# Fitting a nanobody to a CheY-like receiver domain

A surface that mixes prolines, a tryptophan and a methionine with acidic and basic side chains sets a binder two jobs: covering the apolar patches, and compensating any polar group it strips of water. That was the problem posed by this site on an alphaproteobacterial CheY chemotaxis protein or CheY-like receiver domain.

Target sequence: MTKSALKGRRILVVEDEYMLADELRTQLSDAGAVVLGPVPSVEQAIALIRQLDKIDWAILDINLGGEFAYPVADLLMDRNTPFVFSTGYVDAALPPRFADIPRCEKPINVDAVAQALG

Starting nanobody (VHH): QWQLVESGGGLVQAGGSLRLSCTASGFSISDYSMGWYRQTAGNEREWVALIKTDGEAYYADSVKGRFTISRDNAKNTVYLQMNSLKPEDTAVYYCTARRLESELYLVFYWGQGTPVTVSS

Here is the predicted structure of the unmutated complex.
């Protein structure tokens, strides 16, 4: 049931930690999603988003190797693309413009993603 | 069917004031965080203000102390009172509405924009 909610969904993953990114890609792909990326940096994420026609949802690591993903979030909002911030450390202050953006503790639970997108 | 319609834009001299309105139709704003963005030609939209469902308001540093966002859920309308306007405030102003459809899925909607020109 939850796997069918992800089938064909085009999901962007922005995550700099290789093992976490690969695990998430594998779980999402096994659930039928089309994984865009993963990409590990702000620059690569922006480049990829600008090449893509359709992104259904995105998972953004807040801290990409010491660089904040906020420019990626701004671009996704401008394109009206829903997303969540992924974090292992939740007490970092977000800029006020993101006060209502959902945050998710790592590691991301693919069943929870399927329920949110279902 | 679902619309956000901005109004109240226009031409004003520097130092002046304008009040923008954004009225929703087809849905109730009571469940939405409402906000304003602005855009100059050739640039990405810049966030201006956000007001949450509980009435807590947030502002970009460039407008703090000069702009006030407010909401009137009974009239299905959000407002942006803009005081002490500067030529740098010249932009098209867009109303936004944002709501969680589920715990991890925030949807957002954009209005069509209302132009504001601040002359020096």
């Amino acid at each position: 049931m939850t796997k069918s909610a992800l089938k064909g969904r085009r999901i962007l993953v922005v995550e700099d930690e290789y093992m976490l990114a690969d695990e998430l890609r594998t779980q999402l792909s096994d659930a039928g999603a089309v994984v865009l990326g993963p990409v590990p940096s702000v620059e690569q994420a922006i480049a990829l988003i600008r090449q893509l026609d359709k992104i259904d949802w995105a998972i953004l690591d807040i801290n990409l190797g010491g660089e904040f993903a906020y420019p990626v979030a701004d671009l996704l909002m401008d394109r009206n693309t829903p997303f969540v911030f992924s974090t292992g450390y939740v007490d970092a202050a977000l800029p006020p413009r993101f006060a209502d953006i959902p945050r998710c503790e790592k590691p991301i639970n693919v069943d929870a993603v399927a329920q949110a997108l279902g | 069917q679902w619309q956000l319609v901005e109004s109240g834009g226009g031409l004003v001299q520097a130092g002046g004031s304008l009040r923008l309105s954004c009225t929703a139709s087809g849905f109730s704003i009571s469940d939405y965080s409402m906000g304003w963005y602005r855009q100059t030609a050739g640039n990405e939209r810049e966030w201006v203000a956000l007001i949450k469902t509980d009435g807590e308001a947030y502002y970009a540093d460039s407008v703090k102390g000069r702009f006030t966002i407010s909401r009137d859920n009974a009239k299905n309308t959000v407002y942006l009172q803009m005081n002490s306007l500067k030529p740098e405030d010249t932009a098209v102003y867009y109303c936004t509405a944002r709501r969680l459809e589920s715990e991890l899925y925030l949807v957002f909607y954009w209005g069509q924009g209302t132009p504001v020109t601040v002359s020096s």

All structures and binding effects here were predictions, and experiments might show otherwise. Numbering runs sequentially along each chain, not by an antibody scheme. Each variant was made from the current lead, initially the starting nanobody, and compared with it.

## Tyr105Arg and Leu106Asp

Pairing Tyr105Arg with Leu106Asp in CDR3 gave a large predicted loss. Tyr105 had rested against target Trp57, Pro82 and Leu117, and Leu106 against target Asp100, Ile101 and Pro102. The variant could not be placed reliably. Charges probably suited these mostly apolar patches poorly, though either mutation could have been responsible.

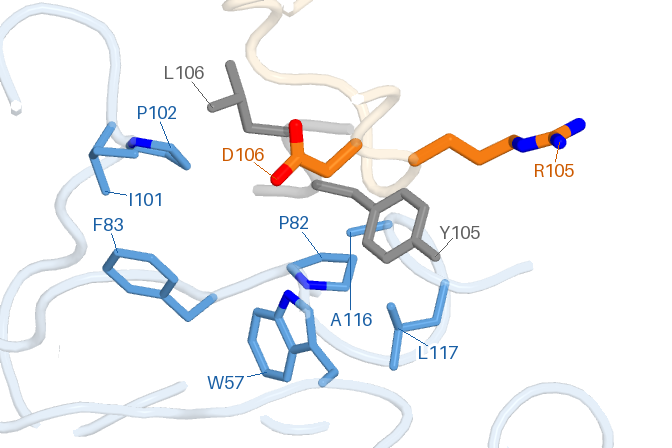
Tyr105Arg and Leu106Asp on the earlier pose, with old side chains gray, new ones orange, and target residues including Trp57 and Pro102 blue. These views use one predicted model apiece and draw its polar contacts as dashes; the discussion ignores those that don't recur across predictions.

## Tyr105Ser and Phe108Met

Computed binding went down sharply with Tyr105Ser and Phe108Met. Phe108, also in CDR3, had covered target Met77 and the stretch from Asn80 to Phe83. Removing two aromatic rings plausibly cost too much packing, but no dependable complex emerged to show it.

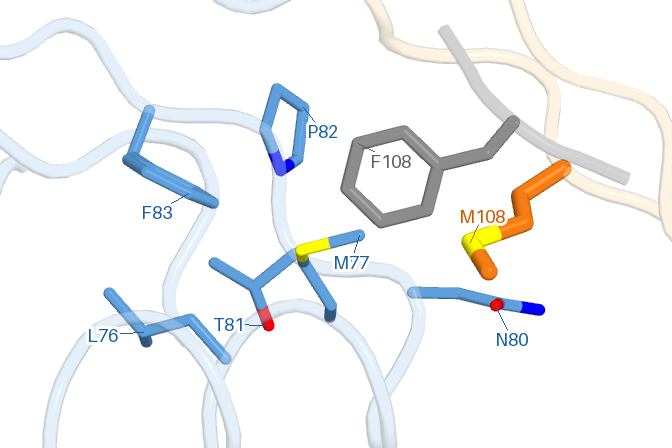
Phe108Met beside target Met77, Asn80 and Phe83.

## Tyr105Pro

Tyr105Pro alone underperformed badly in silico, leaving the binding mode unresolved. Proline probably could not replace the ring against target Trp57, Pro82 and Leu117, and may also have distorted the loop.

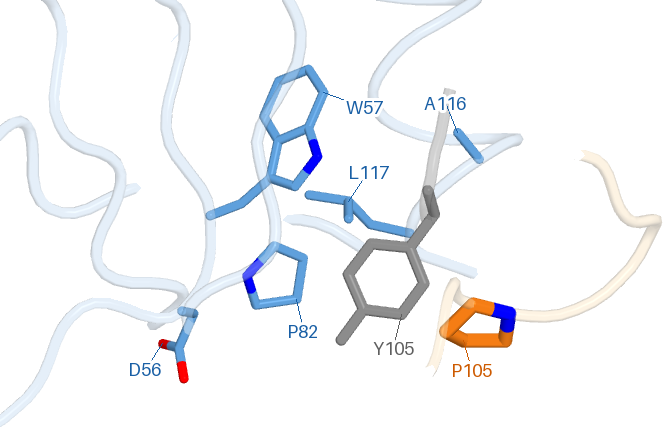
Tyr105Pro on the earlier pose, near target Trp57, Pro82 and Leu117.

## Leu50Ala and Tyr58Arg

In CDR2, Leu50Ala with Tyr58Arg brought a large predicted loss. Tyr58 had lain against target Pro96 and Ala99, while Leu50 only grazed those residues and Asp100. No reliable pose resulted, and the two effects could not be separated.

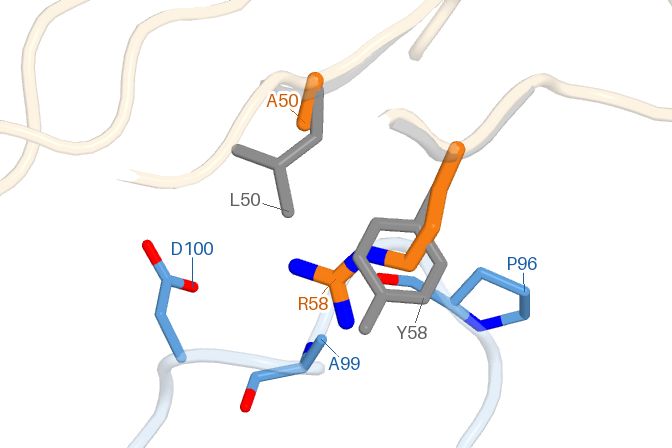
Leu50Ala and Tyr58Arg on the earlier pose, by target Pro96, Ala99 and Asp100.

## Leu100Ile

Leu100Ile, in CDR3, lowered computed binding. Leucine had contacted target Pro102, whereas the isoleucine variant had no trustworthy placement. Since the two are isomers, branching next to the backbone may have been the difficulty.

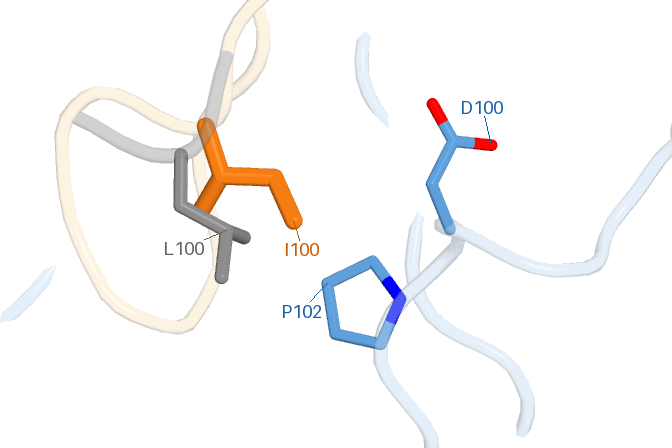
Leu100Ile beside target Asp100 and Pro102.

## Ser33Thr and Arg98Phe

Ser33Thr in CDR1 with Arg98Phe in CDR3 underperformed heavily in silico. Ser33 had merely brushed target Asp100, but Arg98 formed a salt bridge with it, touched target Met77 and hydrogen-bonded to the backbone of target Arg97. The new pose was uncertain, but phenylalanine can make neither polar interaction, so it was the likelier cause.

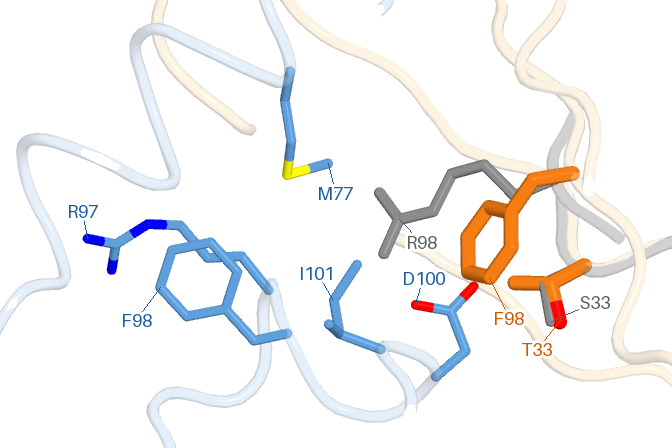
Ser33Thr and Arg98Phe on the earlier pose, near target Met77, Arg97 and Asp100.

## Tyr58Trp and Leu104Ala

A large predicted loss followed Tyr58Trp and Leu104Ala. In CDR3, Leu104 had contacted target Cys104 and Ala112, its backbone hydrogen-bonding to target Trp57. With no convincing complex, lost packing there and extra bulk at binder position 58 both remained possible causes.

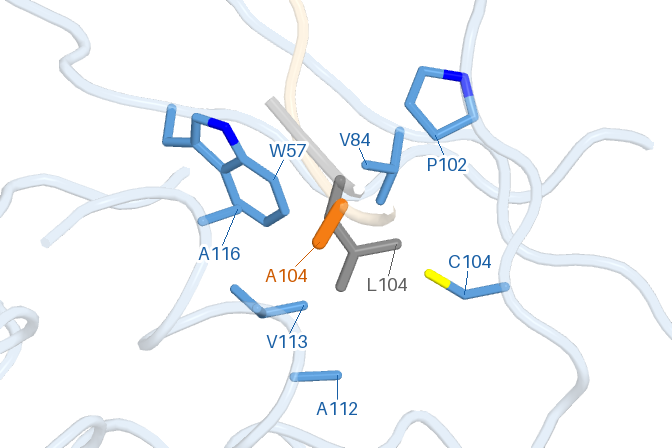
Leu104Ala among target Trp57, Cys104 and Ala112.

## Phe108Tyr

Phe108Tyr left computed binding about level and was not kept. Tyrosine retained contact with target Met77, Asn80 and Thr81 but not Pro82 or Phe83, suggesting that part of the ring's footprint was dispensable.

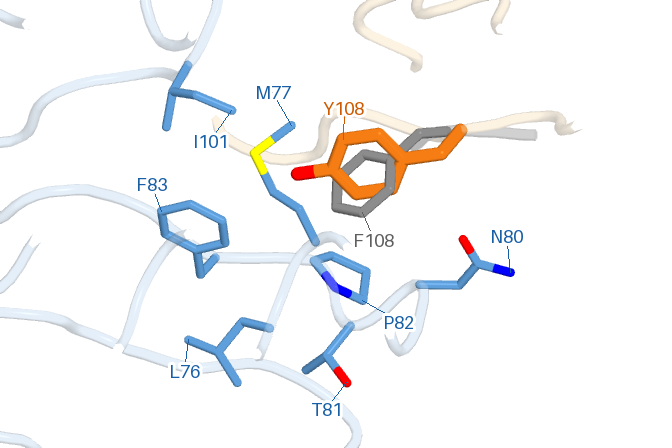
Phe108Tyr beside target Met77, Asn80 and Thr81.

## Leu50Val

Leu50Val sent computed binding far down. Leucine's glancing contacts with target Pro96, Ala99 and Asp100 did not explain so large an effect, and the variant gave no reliable structure to inspect.

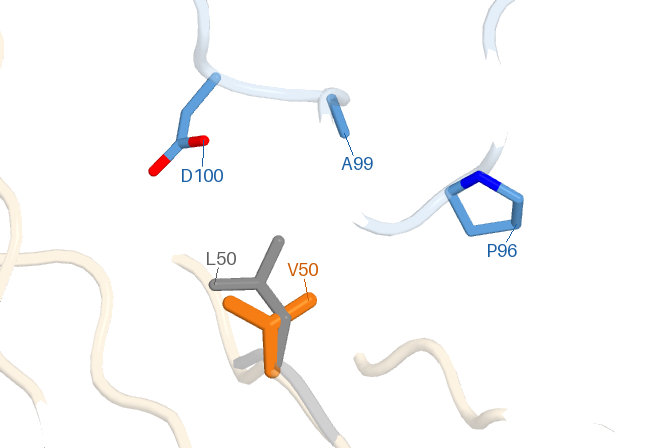
Leu50Val on the earlier pose, near target Pro96, Ala99 and Asp100.

## Leu106Met

Leu106Met gave a predicted gain and became the current lead. Methionine met the same target residues: Asp100, Ile101 and Pro102. Nearby, binder Arg98 gained packing against target Asp100, Phe108 exchanged target Pro82 for Ile101, and Leu104 lost target Ala112. The flexible, unbranched chain may have let its neighbours settle differently.

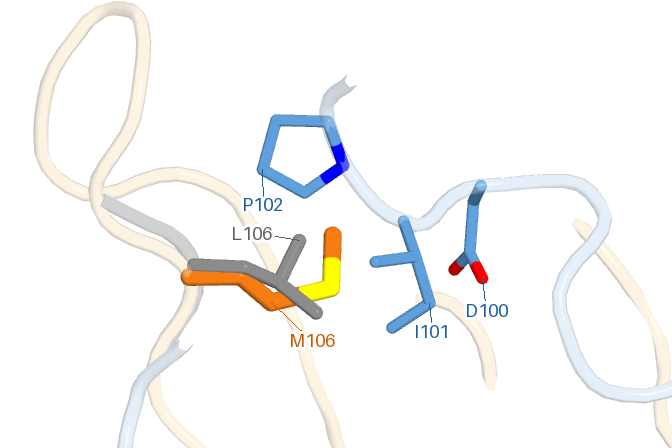
Leu106Met against target Asp100, Ile101 and Pro102.

## Tyr105Thr

Tyr105Thr underperformed the new lead in silico. Where tyrosine had packed against target Trp57, Pro82 and Leu117, threonine only skimmed Trp57, Pro102, Ala116 and Leu117. It was apparently too short to cover this patch.

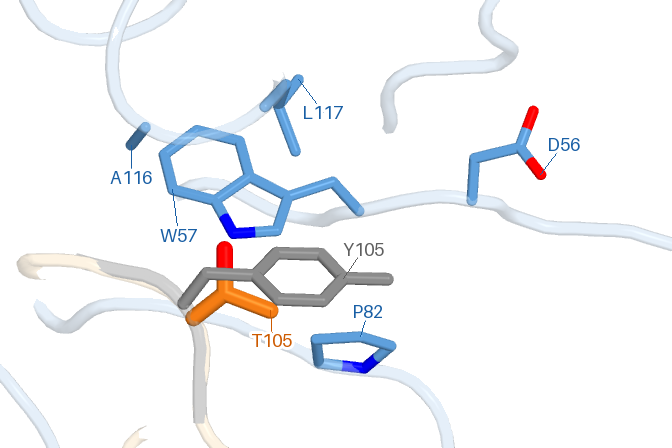
Tyr105Thr near target Trp57, Pro82 and Leu117.

## Phe108Gln

Computed binding went up with Phe108Gln, which was carried forward. Ring packing gave way to hydrogen bonds: the glutamine side chain engaged target Asn80 and the backbone of Met77, and its own backbone also bonded to Asn80. Binder Trp110 lost its bond to the Met77 backbone, while Leu50 and Ser102 gained packing against target Asp100 and Ala116, respectively. An amide seemed to satisfy this edge's polar groups better than a ring.

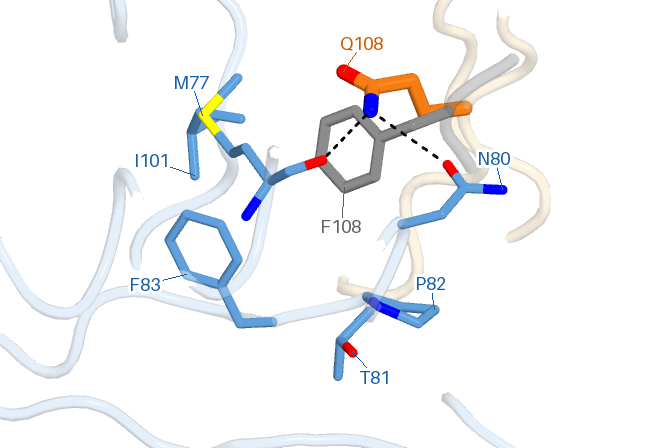
Phe108Gln beside target Met77, Asn80 and Thr81.

## Arg98Phe

Arg98Phe, now alone, caused a large predicted loss and left no credible pose. It therefore needed no help from Ser33Thr, probably because it removed the salt bridge to target Asp100 and the hydrogen bond to the target's Arg97 backbone.

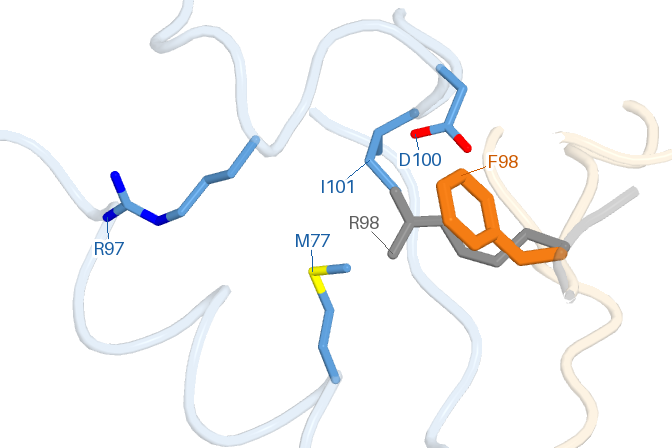
Arg98Phe on the earlier pose, by target Met77, Arg97 and Asp100.

## Leu104Pro

With Leu104Pro, computed binding fell steeply. Leucine in the current lead had touched target Val84 and Cys104 and made a backbone hydrogen bond to Trp57. The variant's placement was unclear, but proline restricts the backbone and lacks an amide hydrogen, so it plausibly disrupted that arrangement.

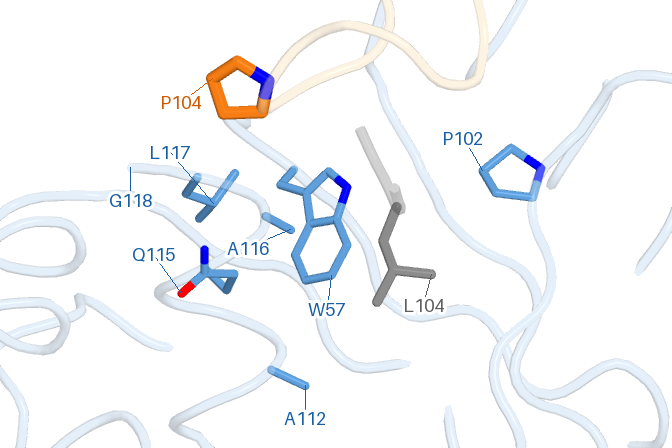
Leu104Pro on the earlier pose, near target Trp57, Ala112 and Ala116.

## Met106Leu

The reversion Met106Leu made little difference in silico, so methionine stayed. Leucine kept target Ile101 and Pro102 but lost Asp100, while binder Trp110 gained contact with target Asp78. Methionine's earlier advantage apparently depended on its surroundings, which now included Gln108.

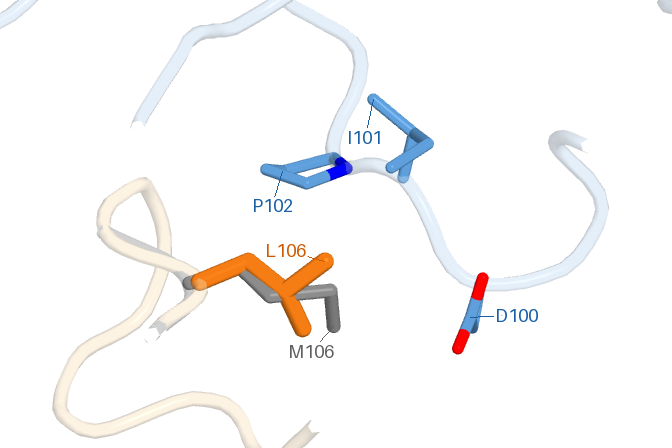
Met106Leu against target Asp100, Ile101 and Pro102.

## Tyr58Phe

Tyr58Phe produced neither a clear predicted gain nor a loss, and tyrosine was retained. Both rings lay against target Pro96 and Ala99, suggesting that the hydroxyl added little.

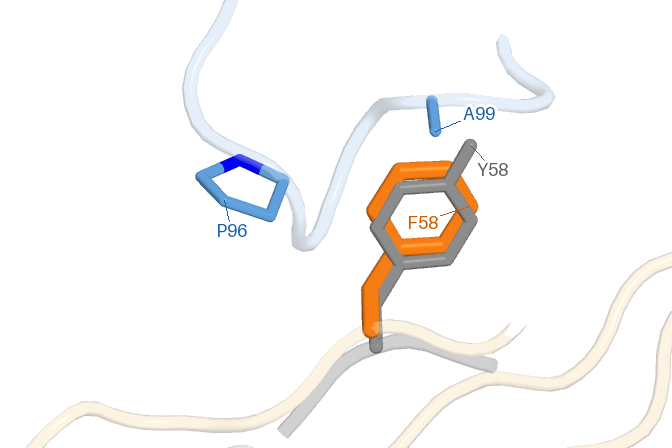
Tyr58Phe beside target Pro96 and Ala99.

## Ser33Asn and Glu103Arg

Ser33Asn with Glu103Arg outperformed the current lead in silico, and both were kept. Ser33 had by now been packing against and hydrogen-bonding to target Asp100, and asparagine did likewise. Position 103 in CDR3 stayed peripheral: glutamate grazed target Pro102, and arginine grazed target Pro102 and Arg103. Binder Ser102 lost its packing against target Ala116. These contacts did not explain the gain, and neither mutation could be credited alone.

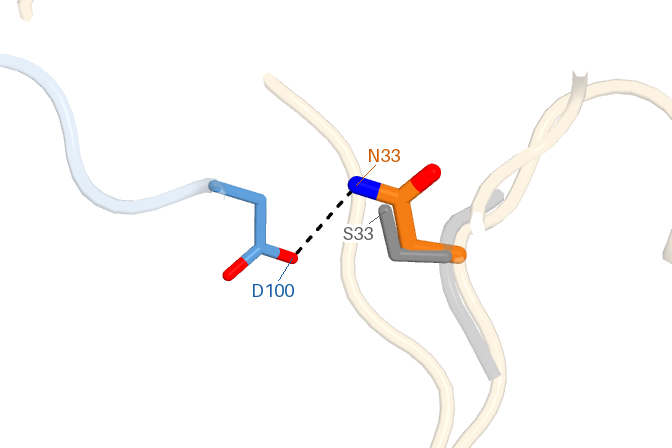
Ser33Asn beside target Asp100.

## Tyr105Arg

Tyr105Arg by itself drove computed binding far down. Packing against target Trp57, Pro82 and Leu117 disappeared, the arginine sat near target Arg9, and binder Met106 lost target Pro102. Charge repulsion probably compounded the loss of the ring.

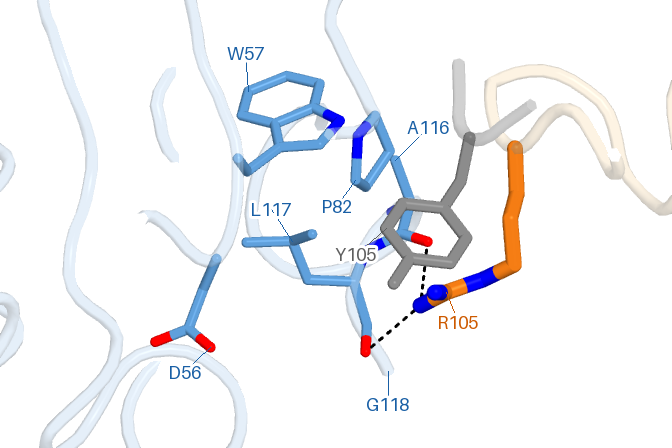
Tyr105Arg near target Trp57, Pro82 and Leu117.

## Leu100Val and Ser102Asn

The CDR3 pair Leu100Val and Ser102Asn gave a large predicted loss. Valine still touched target Pro102, and asparagine kept serine's hydrogen bond to the target's Ala116 backbone while adding packing. However, binder Leu104 lost both its bond to target Trp57 and its contact with Val84, suggesting that one or both mutations displaced the loop.

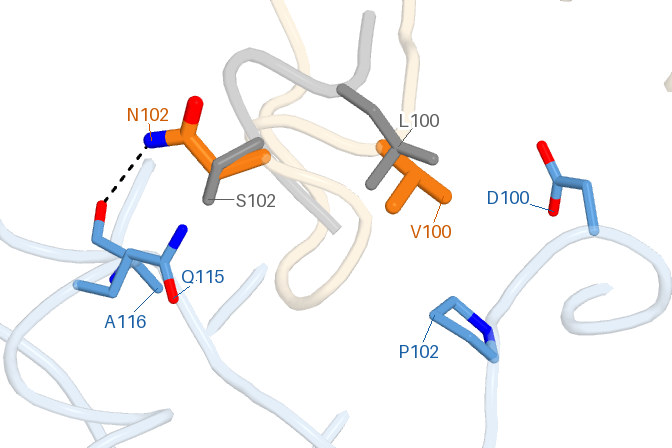
Leu100Val and Ser102Asn near target Pro102 and Ala116.

## The resulting design

The best design carried Ser33Asn, Glu103Arg, Leu106Met and Phe108Gln. It far outperformed the starting nanobody in silico, and its interface was predicted with confidence.

Final sequence: QWQLVESGGGLVQAGGSLRLSCTASGFSISDYNMGWYRQTAGNEREWVALIKTDGEAYYADSVKGRFTISRDNAKNTVYLQMNSLKPEDTAVYYCTARRLESRLYMVQYWGQGTPVTVSS

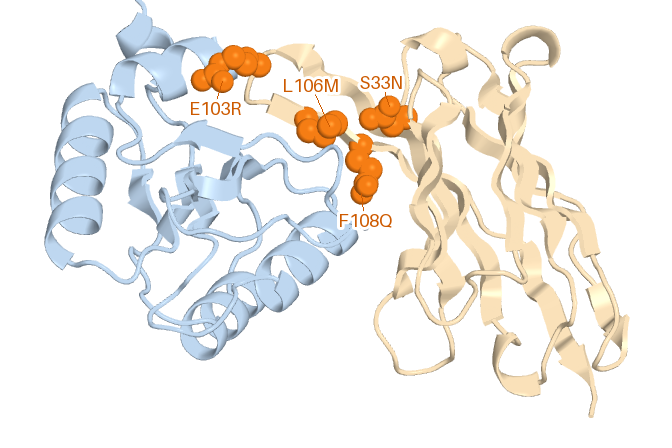
The final complex, with the target pale blue, the binder pale orange and the mutated side chains as orange spheres.

## What this target wants from a binder

The predictions favored an interface built around CDR3: an aromatic Tyr105 over target Trp57, Pro82 and Leu117, a positively charged Arg98 paired with target Asp100, and Leu104 with its backbone bonded to Trp57. Over target Pro102, they favored leucine at binder position 100 and methionine or, alongside Gln108, leucine at 106. At 108, they preferred an amide bonding to target Met77 and Asn80.

Outside CDR3, they favored leucine at 50 and accepted tyrosine or phenylalanine at 58. Asn33 was supported only together with binder Arg103. Framework Glu44 and Arg45 formed salt bridges with target Arg50 and Asp78, respectively, but were never varied.

The predictions argued against small or positively charged residues at binder position 105, proline at 104 or 105, phenylalanine at 98, and β-branched replacements for Leu50 or Leu100, however conservative those looked.